# Editing an antibody Fv against a DUF3906 protein

The target was a DUF3906 domain-containing protein from Bacillaceae.

Target sequence: MAYLYRFSVQLEEKEISAVILAENDEAAFRQLDVELEKFYLKEPGVQEVALREKKRAAKTAGYIFDEDEKGW

Starting Fv, numbered sequentially along each chain: VH: QVQLVQSGAEVKKPGSSVKVSCKASGYTFTDFAIHWVRQAPGQGLEWIGVIGPKRGVTAYNQKFKGRATITADKSTSTAYMELSSLRSEDTAVYYCARPDLDDDGSTNFLGVWGQGTLVTVSS VL: QIQLTQSPSSLSASVGDRVTITCSASSSVDYIYWYQQKPGKAPKAWIYKTSTLASGVPSRFSGSGSGTDYTLTISSLQPEDFATYYCQQDDSLPPTFGGGTKVEIK

A model of the two together, with the target as the first chain:
């Protein structure tokens, strides 16, 4: 059984969203670190991380992001 | 021995703030989230929020957003929950709790609990 | 958020009775978790993922259900089962608890 987790990550200059598929909260927290490290070639200066949503990843699941409202 | 030990009971006036501590021992503090749950006298359980101590990932019950702040100090293996703008309805026992080591499912199945901290808010 | 309604809110039963507690969710969930709480003590993890007993929980306890309707059953009530039982969902944020069912021994 898995969940989709949506995180907000506040960096020095911008806020980004991360979506993580994981079996539980602890696995999601660990995987967030892994995905940030993979995405950025150098430490991105993370200031704050918030878990915004969690939902069951049944046969169909997803999140909508409105990047126009985020500005980056 | 996995253990969560909380700070002592507090009496507060309306409008003030309270900060409850939760010291963890017997395990690697950064490997598990710490949840905060409260229970008003004679009432049920209410989830406040959670922190993943490694990076400080938080989630809050929307009811407490803006008033509750959950933090962790990795150097002392201690989590904190601060509740501001206290009201008489905030009178409750506040618990910290951690997921069980053997839980294959949900991390919100809380197997390790602190002893509870009674916070009384009275005029 | 998902609301959980427990029924009954309290009950009294004799030692040896079969006791059933229900937990109804406002929308479908995959699992329900159960906690036992005795007066003056923190809750204890009791049944996880609807039907799996936590370590040390006597086999007279069982859990079942699916969708919106879940139950905790005590097949033969014992004096030490005096407690309040809470259901919990973790399908979405925030996790929520039922209002509790207080079990009293006659």
């Amino acid at each position: 059984m898995a969940y989709l987790y949506r995180f907000s990550v506040q960096l020095e200059e911008k806020e980004i969203s991360a979506v993580i598929l994981a079996e539980n909260d602890e696995a999601a927290f660990r995987q967030l670190d892994v995905e940030l490290e993979k995405f950025y070639l150098k430490e991105p200066g993370v200031q704050e991380v918030a878990l915004r949503e969690k939902k069951r990843a049944a046969k169909t699941a997803g999140y909508i992001f409105d990047e126009d409202e985020k500005g980056w | 021995q996995v253990q969560l030990v909380q700070s002592g009971a507090e009496v507060k006036k309306p409008g003030s703030s309270v900060k409850v501590s939760c010291k963890a021992s017997g395990y690697t503090f950064t490997d598990f989230a710490i949840h905060w749950v409260r229970q008003a006298p004679g009432q049920g359980l209410e989830w406040i929020g959670v922190i993943g101590p490694k990076r400080g990932v938080t989630a809050y019950n929307q009811k407490f957003k803006g008033r509750a702040t959950i933090t962790a100090d990795k150097s002392t293996s201690t989590a904190y929950m601060e509740l501001s703008s206290l009201r008489s309805e905030d009178t409750a026992v506040y618990y910290c709790a951690r997921p069980d080591l053997d839980d294959d499912g949900s991390t919100n199945f809380l197997g390790v609990w602190g002893q509870g901290t009674l916070v009384t808010v009275s005029s | 958020q998902i609301q959980l309604t427990q029924s009954p809110s309290s009950l009294s039963a004799s030692v040896g009775d079969r006791v059933t507690i229900t937990c109804s969710a406002s929308s479908s969930v995959d699992y329900i978790y159960w906690y036992q709480q005795k007066p003056g003590k923190a809750p204890k993890a009791w049944i996880y993922k609807t039907s799996t007993l936590a370590s040390g929980v006597p086999s007279r306890f069982s859990g079942s259900g699916s969708g919106t309707d879940y139950t905790l059953t005590i097949s033969s009530l014992q004096p030490e089962d005096f407690a309040t039982y809470y259901c919990q969902q973790d399908d979405s944020l925030p996790p929520t608890f039922g209002g509790g069912t207080k079990v009293e021994i006659k």

All structures and outcomes here were computed, and none was tested by experiment.

## 1. Light p.Asp91Trp

The predicted effect of light p.Asp91Trp was negative, so the starting Fv remained the working design. In CDR-L3, Asp91 had only grazed target Tyr3, Lys54, Lys55 and Arg56. The tryptophan mutant could not be placed reliably, but a small acid may suit this basic patch better than a bulky ring.

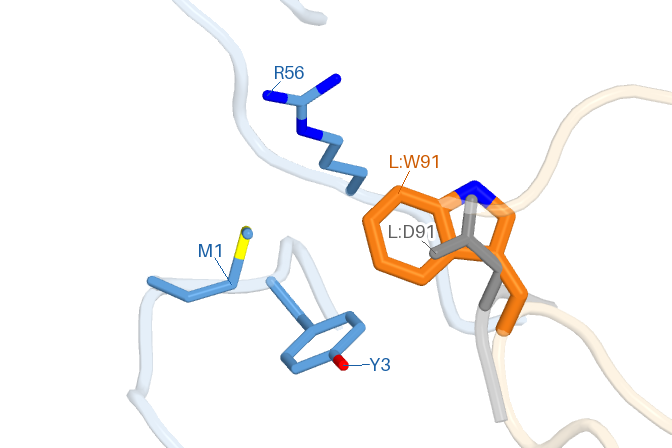
Light p.Asp91Trp, with the old side chain gray, the new one orange, and target Met1, Tyr3 and Arg56 blue. Throughout, dashed lines are the polar contacts of just the one model drawn; the text counts only contacts that most of the models share.

## 2. Light p.Pro95Tyr

Light p.Pro95Tyr was superior by the score and entered the working design. The CDR-L3 proline had made no lasting contact, whereas tyrosine hydrogen-bonded to target Asp25 and Lys54 and rested against that lysine. Its reach and hydroxyl probably outweighed the loss of heavy Thr107's packing against target Asn24 and Asp25.

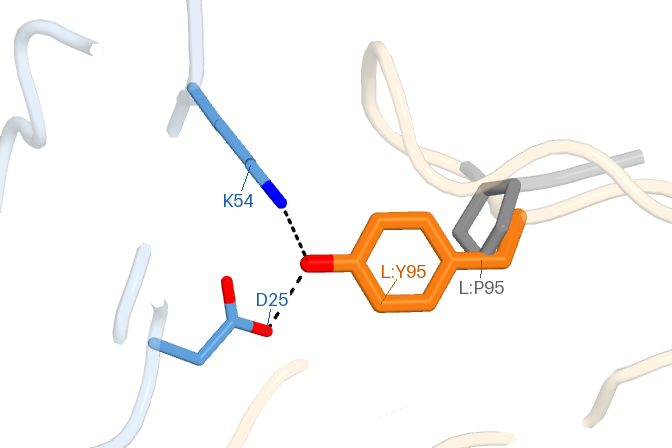
Light p.Pro95Tyr with target Asp25 and Lys54.

## 3. Heavy p.Asp104Asn and light p.Tyr95Arg

Together, heavy p.Asp104Asn and light p.Tyr95Arg were about neutral and were not kept. Light Arg95 replaced tyrosine's contacts with a salt bridge to target Asp25, while heavy position 104, in CDR-H3, lost its backbone hydrogen bond to target Asn24. Other salt bridges appeared, but light Asp90 now lay near the like-charged target Asp25, so gains and losses may have cancelled.

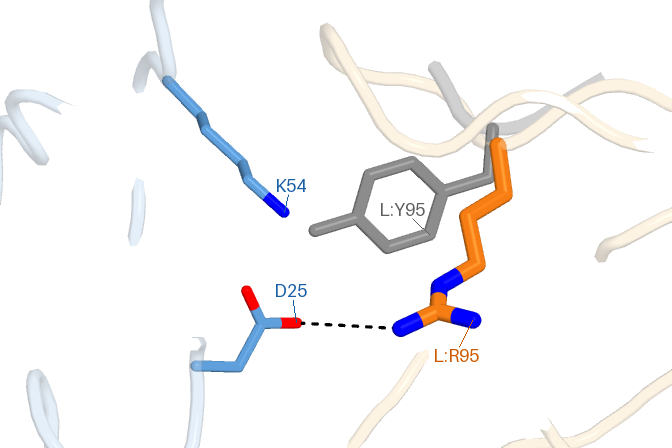
Light p.Tyr95Arg with target Asp25 and Lys54.

## 4. Heavy p.Gly105Pro and light p.Asp30Thr

Heavy p.Gly105Pro with light p.Asp30Thr had a positive predicted effect, and both were carried forward. Unlike glycine, the CDR-H3 proline engaged target Asn24, through packing and a backbone hydrogen bond. In CDR-L1, Thr30 preserved contacts with target Met1 and Tyr3 but gave up a salt bridge to Arg56. Proline may have steadied its loop, though neither edit was tested alone.

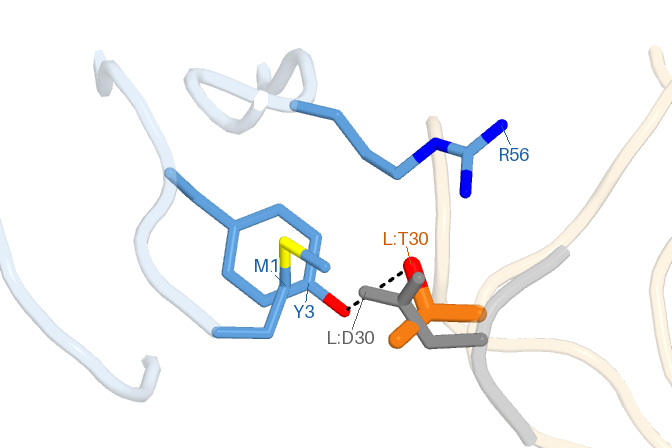
Light p.Asp30Thr with target Met1, Tyr3 and Arg56.

## 5. Heavy p.Pro105Tyr and p.Thr107Lys

The mutant combining heavy p.Pro105Tyr and p.Thr107Lys was inferior by the score and was dropped. Tyr105 lost proline's hold on target Asn24. Heavy Lys107 still touched that asparagine but lacked threonine's packing against target Glu26 and hydrogen bond to the Asp25 backbone. Nearby acids were apparently not enough to make a lysine useful.

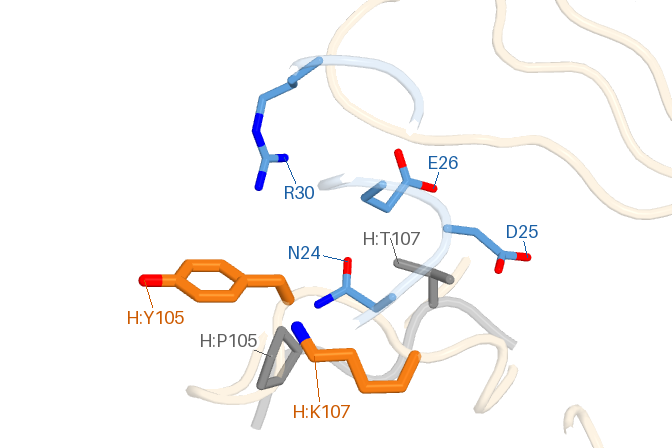
Heavy p.Pro105Tyr and p.Thr107Lys with target Asn24, Asp25, Glu26 and Arg30.

## 6. Heavy p.Gly52Leu and light p.Leu93Phe

For heavy p.Gly52Leu plus light p.Leu93Phe, the predicted effect was strongly negative, and both were discarded. Gly52 in CDR-H2 had brushed target Phe29, while Leu93 in CDR-L3 had lain against target Leu51 and Glu53. Either enlargement could have crowded the interface, but no trustworthy arrangement emerged to show which.

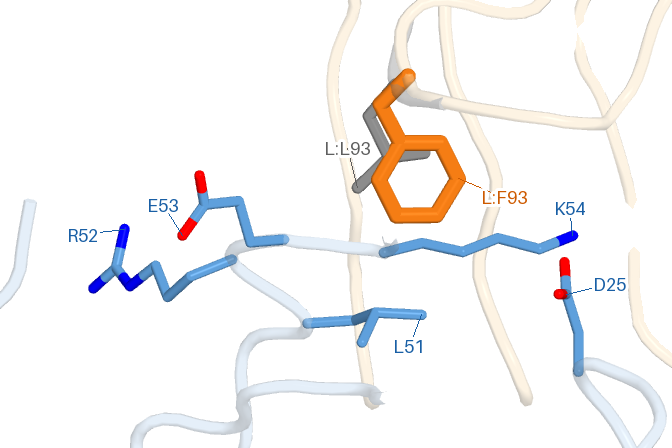
Light p.Leu93Phe with target Asp25 and Leu51 through Lys54.

## 7. Light p.Asp91Asn

Light p.Asp91Asn scored about level with the working design, which stayed unchanged. Aspartate had hydrogen-bonded to target Tyr3 and leaned on Arg56; asparagine only skimmed them, while light Tyr31 gained packing against target Met1. The charge thus seemed dispensable when size was preserved.

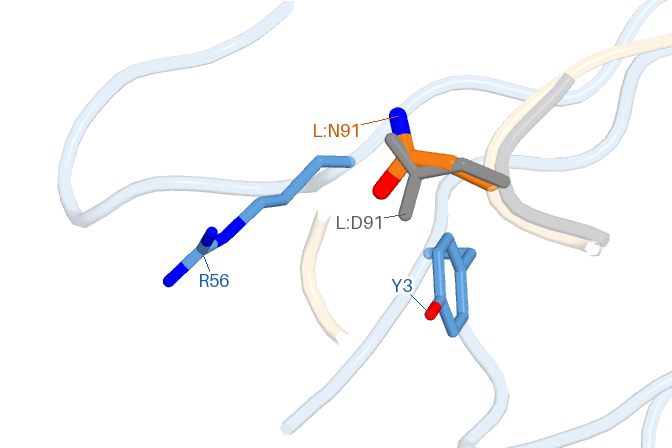
Light p.Asp91Asn with target Tyr3 and Arg56.

## 8. Light p.Leu93Tyr

By the score, light p.Leu93Tyr was far inferior, so leucine stayed. Tyrosine still met target Leu51 but exchanged Glu53 for Lys54. That modest shift did not explain so large a drop, though a flat ring may fit this strand less well than a branched aliphatic group.

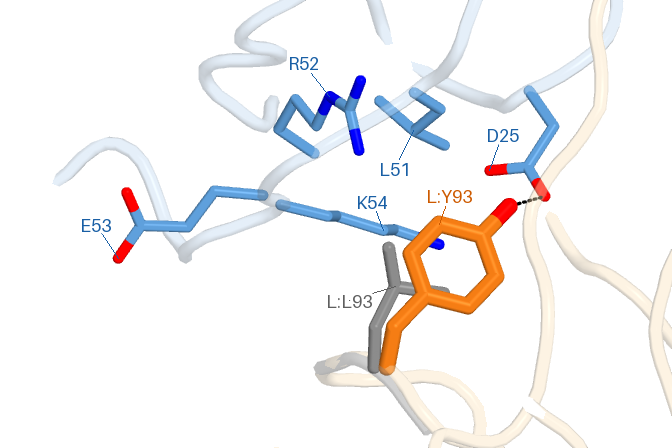
Light p.Leu93Tyr with target Asp25 and Leu51 through Lys54.

## 9. Light p.Leu93Asn and p.Tyr95Arg

Pairing light p.Leu93Asn with p.Tyr95Arg had a strongly negative predicted effect, and neither was retained. The edits removed the leucine against target Leu51 and the tyrosine linking target Asp25 and Lys54, and the new geometry was uncertain. Since light Arg95 had been tolerated in mutant 3, suspicion fell on the polar asparagine, without proof.

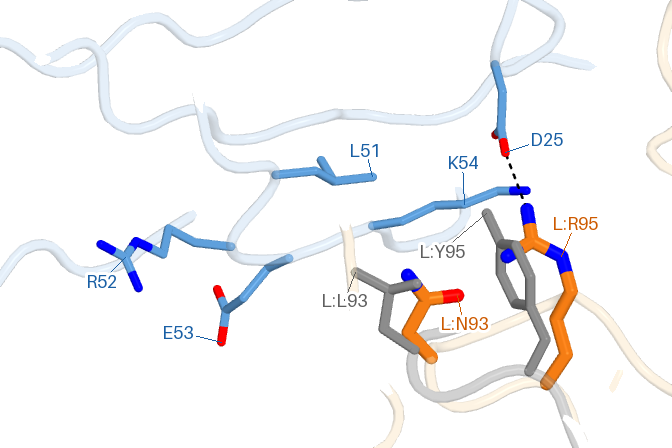
Light p.Leu93Asn and p.Tyr95Arg with target Asp25 and Leu51 through Lys54.

## 10. Light p.Leu93Thr

Light p.Leu93Thr proved inferior by the score and was set aside. Leucine's packing gave way to glancing contact with target Leu51, Arg52 and Lys54. Despite new contacts elsewhere, heavy Ala33 also lost its backbone hydrogen bond to target Glu26. Taken together, the variants suggested that light position 93 needed both leucine's shape and its hydrophobicity.

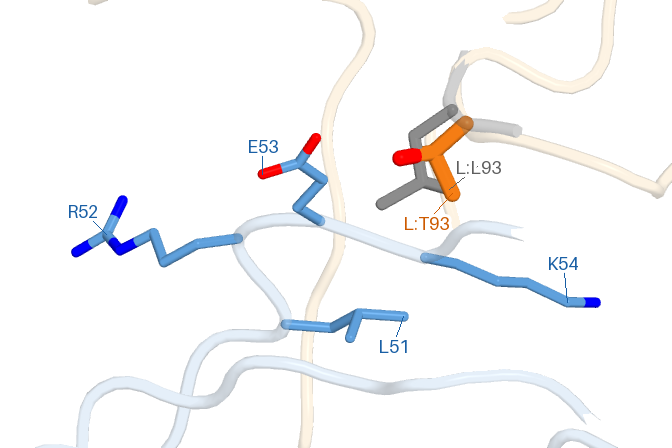
Light p.Leu93Thr with target Leu51 through Lys54.

## 11. Light p.Ser28Phe

The predicted effect of light p.Ser28Phe was neutral, and serine remained. This CDR-L1 position traded a hydrogen bond to target Arg56 for packing against it. Arginine can partner both polar groups and aromatic rings, which may explain the even exchange.

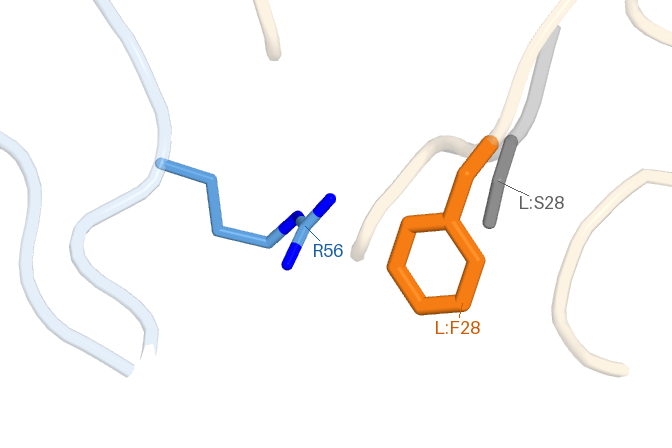
Light p.Ser28Phe with target Arg56.

## 12. Heavy p.Thr107Tyr

Heavy p.Thr107Tyr had a negative predicted effect and was rejected. Threonine had nestled against target Asn24 and Glu26 and hydrogen-bonded to the Asp25 backbone; tyrosine held no persistent contact. As with lysine earlier, a longer side chain seemed poorly suited to this spot at the start of a target helix.

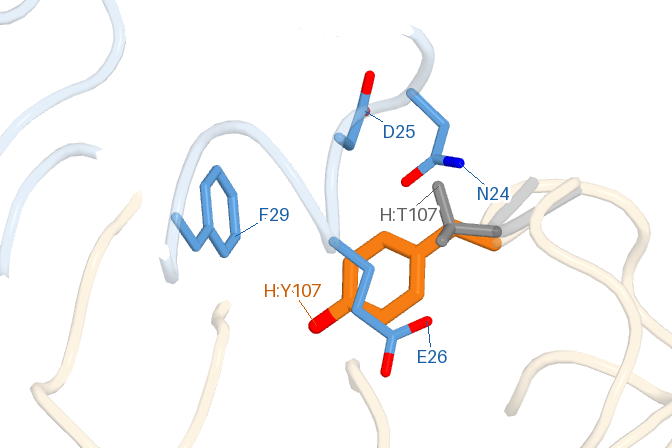
Heavy p.Thr107Tyr with target Asn24, Asp25, Glu26 and Phe29.

## 13. Light p.Ser28Asp and p.Thr30Leu

Light p.Ser28Asp with p.Thr30Leu left the score essentially unchanged, and neither was adopted. Their hydrogen bonds to target Arg56 and Tyr3, respectively, disappeared. Light Leu30 kept packing against target Met1 and added Arg56, perhaps compensating. The new aspartate formed no salt bridge despite the neighbouring arginine.

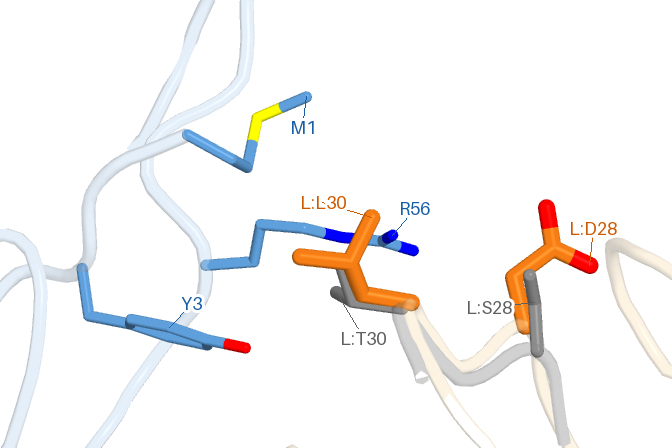
Light p.Ser28Asp and p.Thr30Leu with target Met1, Tyr3 and Arg56.

## 14. Heavy p.Thr58Met

Heavy p.Thr58Met was inferior by the score and went no further. With either side chain, this CDR-H2 position made backbone-to-backbone hydrogen bonds with target Val49 and Leu51. The contacts therefore left the decline unexplained.

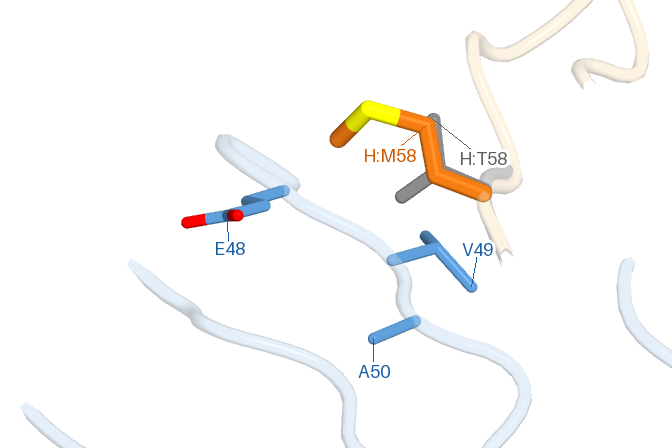
Heavy p.Thr58Met with target Glu48, Val49 and Ala50.

## 15. Heavy p.Phe32Tyr

With heavy p.Phe32Tyr, the predicted effect was negligible, and the working design stood. Both rings in CDR-H1 made only marginal contact with target Glu26, so the added hydroxyl apparently found no useful partner.

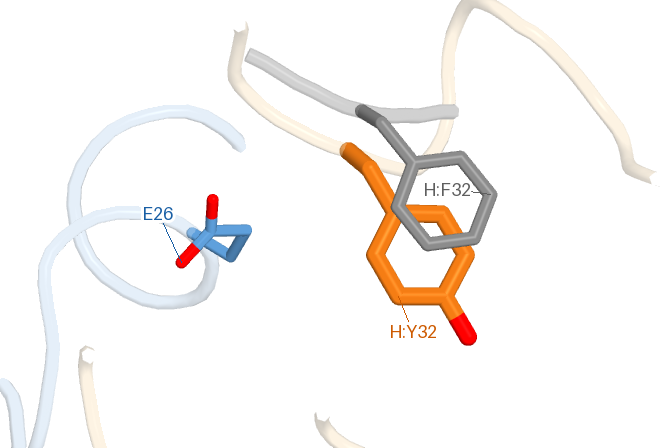
Heavy p.Phe32Tyr with target Glu26.

## 16. Heavy p.Val57Met and light p.Tyr31Val

The predicted effect of heavy p.Val57Met with light p.Tyr31Val was negative, so neither was kept. In CDR-H2, methionine retained valine's contacts with target Phe7, Phe29 and Val49 and added Leu32. However, light position 31 lost its faint contact with target Met1 and Tyr3, and heavy Ala33 lost its hydrogen bond to target Glu26. Extra hydrophobic contact did not ensure improvement, and either edit could have been responsible.

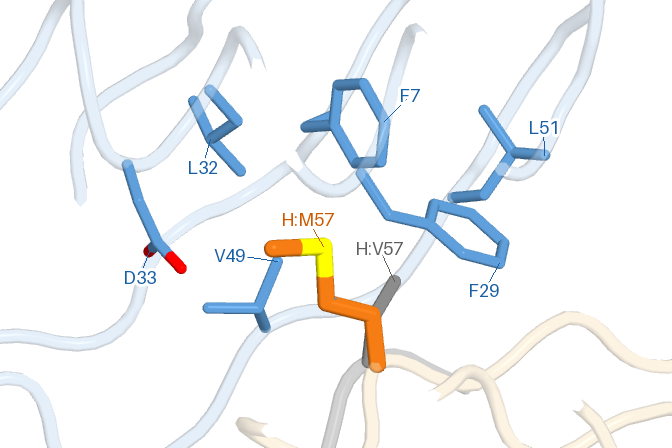
Heavy p.Val57Met with target Phe7, Phe29, Leu32 and Val49.

## 17. Heavy p.Arg55Ile and light p.Asp90Trp

Heavy p.Arg55Ile plus light p.Asp90Trp was superior by the score, and both joined the working design. In CDR-H2, Ile55 packed against target Leu32 and Asp33, while heavy Lys54 took over arginine's salt bridge to that aspartate. In CDR-L3, Trp90 lost a salt bridge to target Lys54 but kept the backbone hydrogen bond. Heavy Asn108 also gained a hydrogen bond to the target Asp25 backbone. Nonpolar packing or removal of an acid near target Asp25 may have helped, but the edits were not separated.

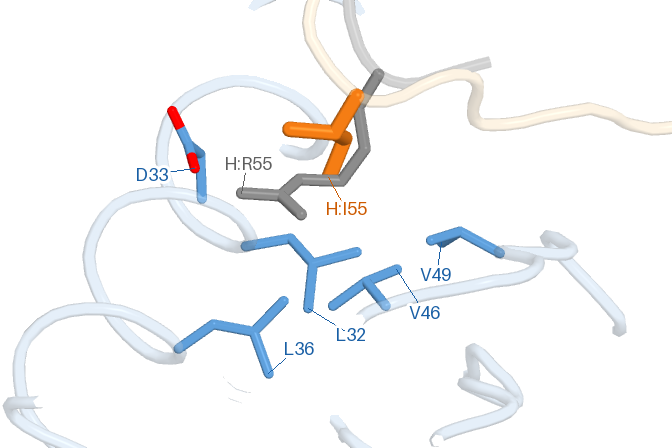
Heavy p.Arg55Ile with target Leu32, Asp33 and Val49.

## 18. Heavy p.Thr58Phe and p.Asn108Tyr

Heavy p.Thr58Phe and p.Asn108Tyr were jointly neutral by the score and were not carried forward. Phe58 preserved the backbone pairing and added packing along target Glu48, Val49 and Ala50. In CDR-H3, Tyr108 touched more of the target but exchanged hydrogen bonding to target Asp25 for Glu26. Broader packing may merely have offset the lost bonds.

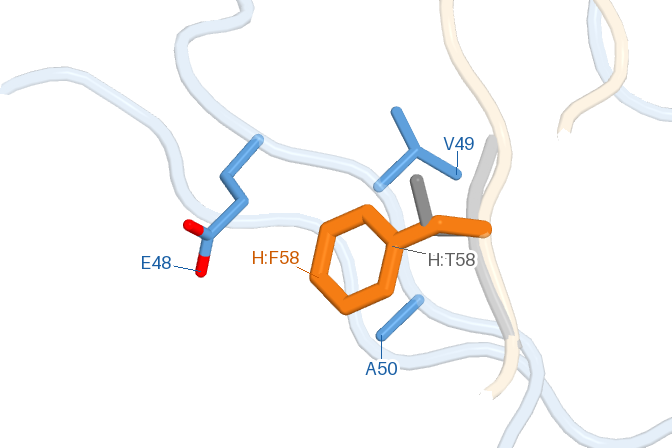
Heavy p.Thr58Phe with target Glu48, Val49 and Ala50.

## The resulting design and the target's preferences

Mutant 17 was the best overall, combining heavy p.Arg55Ile and p.Gly105Pro with light p.Asp30Thr, p.Asp90Trp and p.Pro95Tyr. It was far superior to the start by the score, and its interface was predicted with moderate confidence.

Final sequence: VH: QVQLVQSGAEVKKPGSSVKVSCKASGYTFTDFAIHWVRQAPGQGLEWIGVIGPKIGVTAYNQKFKGRATITADKSTSTAYMELSSLRSEDTAVYYCARPDLDDDPSTNFLGVWGQGTLVTVSS VL: QIQLTQSPSSLSASVGDRVTITCSASSSVTYIYWYQQKPGKAPKAWIYKTSTLASGVPSRFSGSGSGTDYTLTISSLQPEDFATYYCQQWDSLPYTFGGGTKVEIK

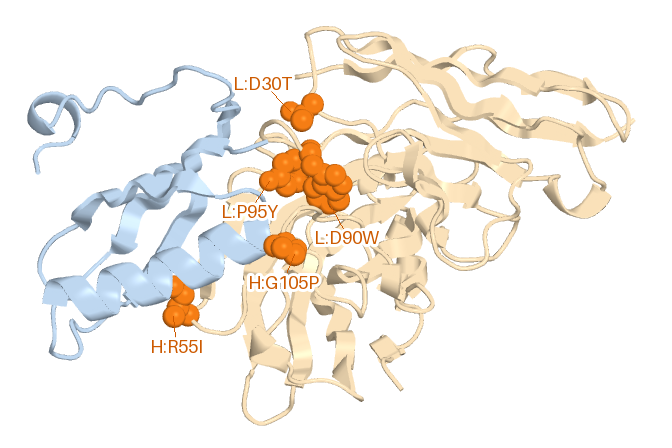
The final complex, with the target pale blue, the binder pale orange and side chains changed from the start as orange spheres.

In the light chain, the predictions favored leucine at 93 against target Leu51, and tyrosine at 95 reaching target Asp25 and Lys54, the only gain traced to one edit. Small polar residues at light 28, 30 and 91 served the patch around target Tyr3 and Arg56, although 28 and 30 also tolerated nonpolar replacements.

In the heavy chain, they favored aliphatic Ile55 and Val57 on the target's hydrophobic surface, with heavy Lys54 meeting target Asp33 and the backbone of heavy 58 pairing with the target strand. Compact CDR-H3 residues, Pro105, Thr107 and Asn108, suited the region around target Asn24 and Asp25, though of these only Asn108 held steady contact in the final model.

The predictions disfavored aromatic or small polar residues at light 93, tryptophan at light 91, long side chains at heavy 107 and methionine at heavy 58. Overall, they appeared to reward close fit and well-placed hydrogen bonds more than added bulk or salt bridges.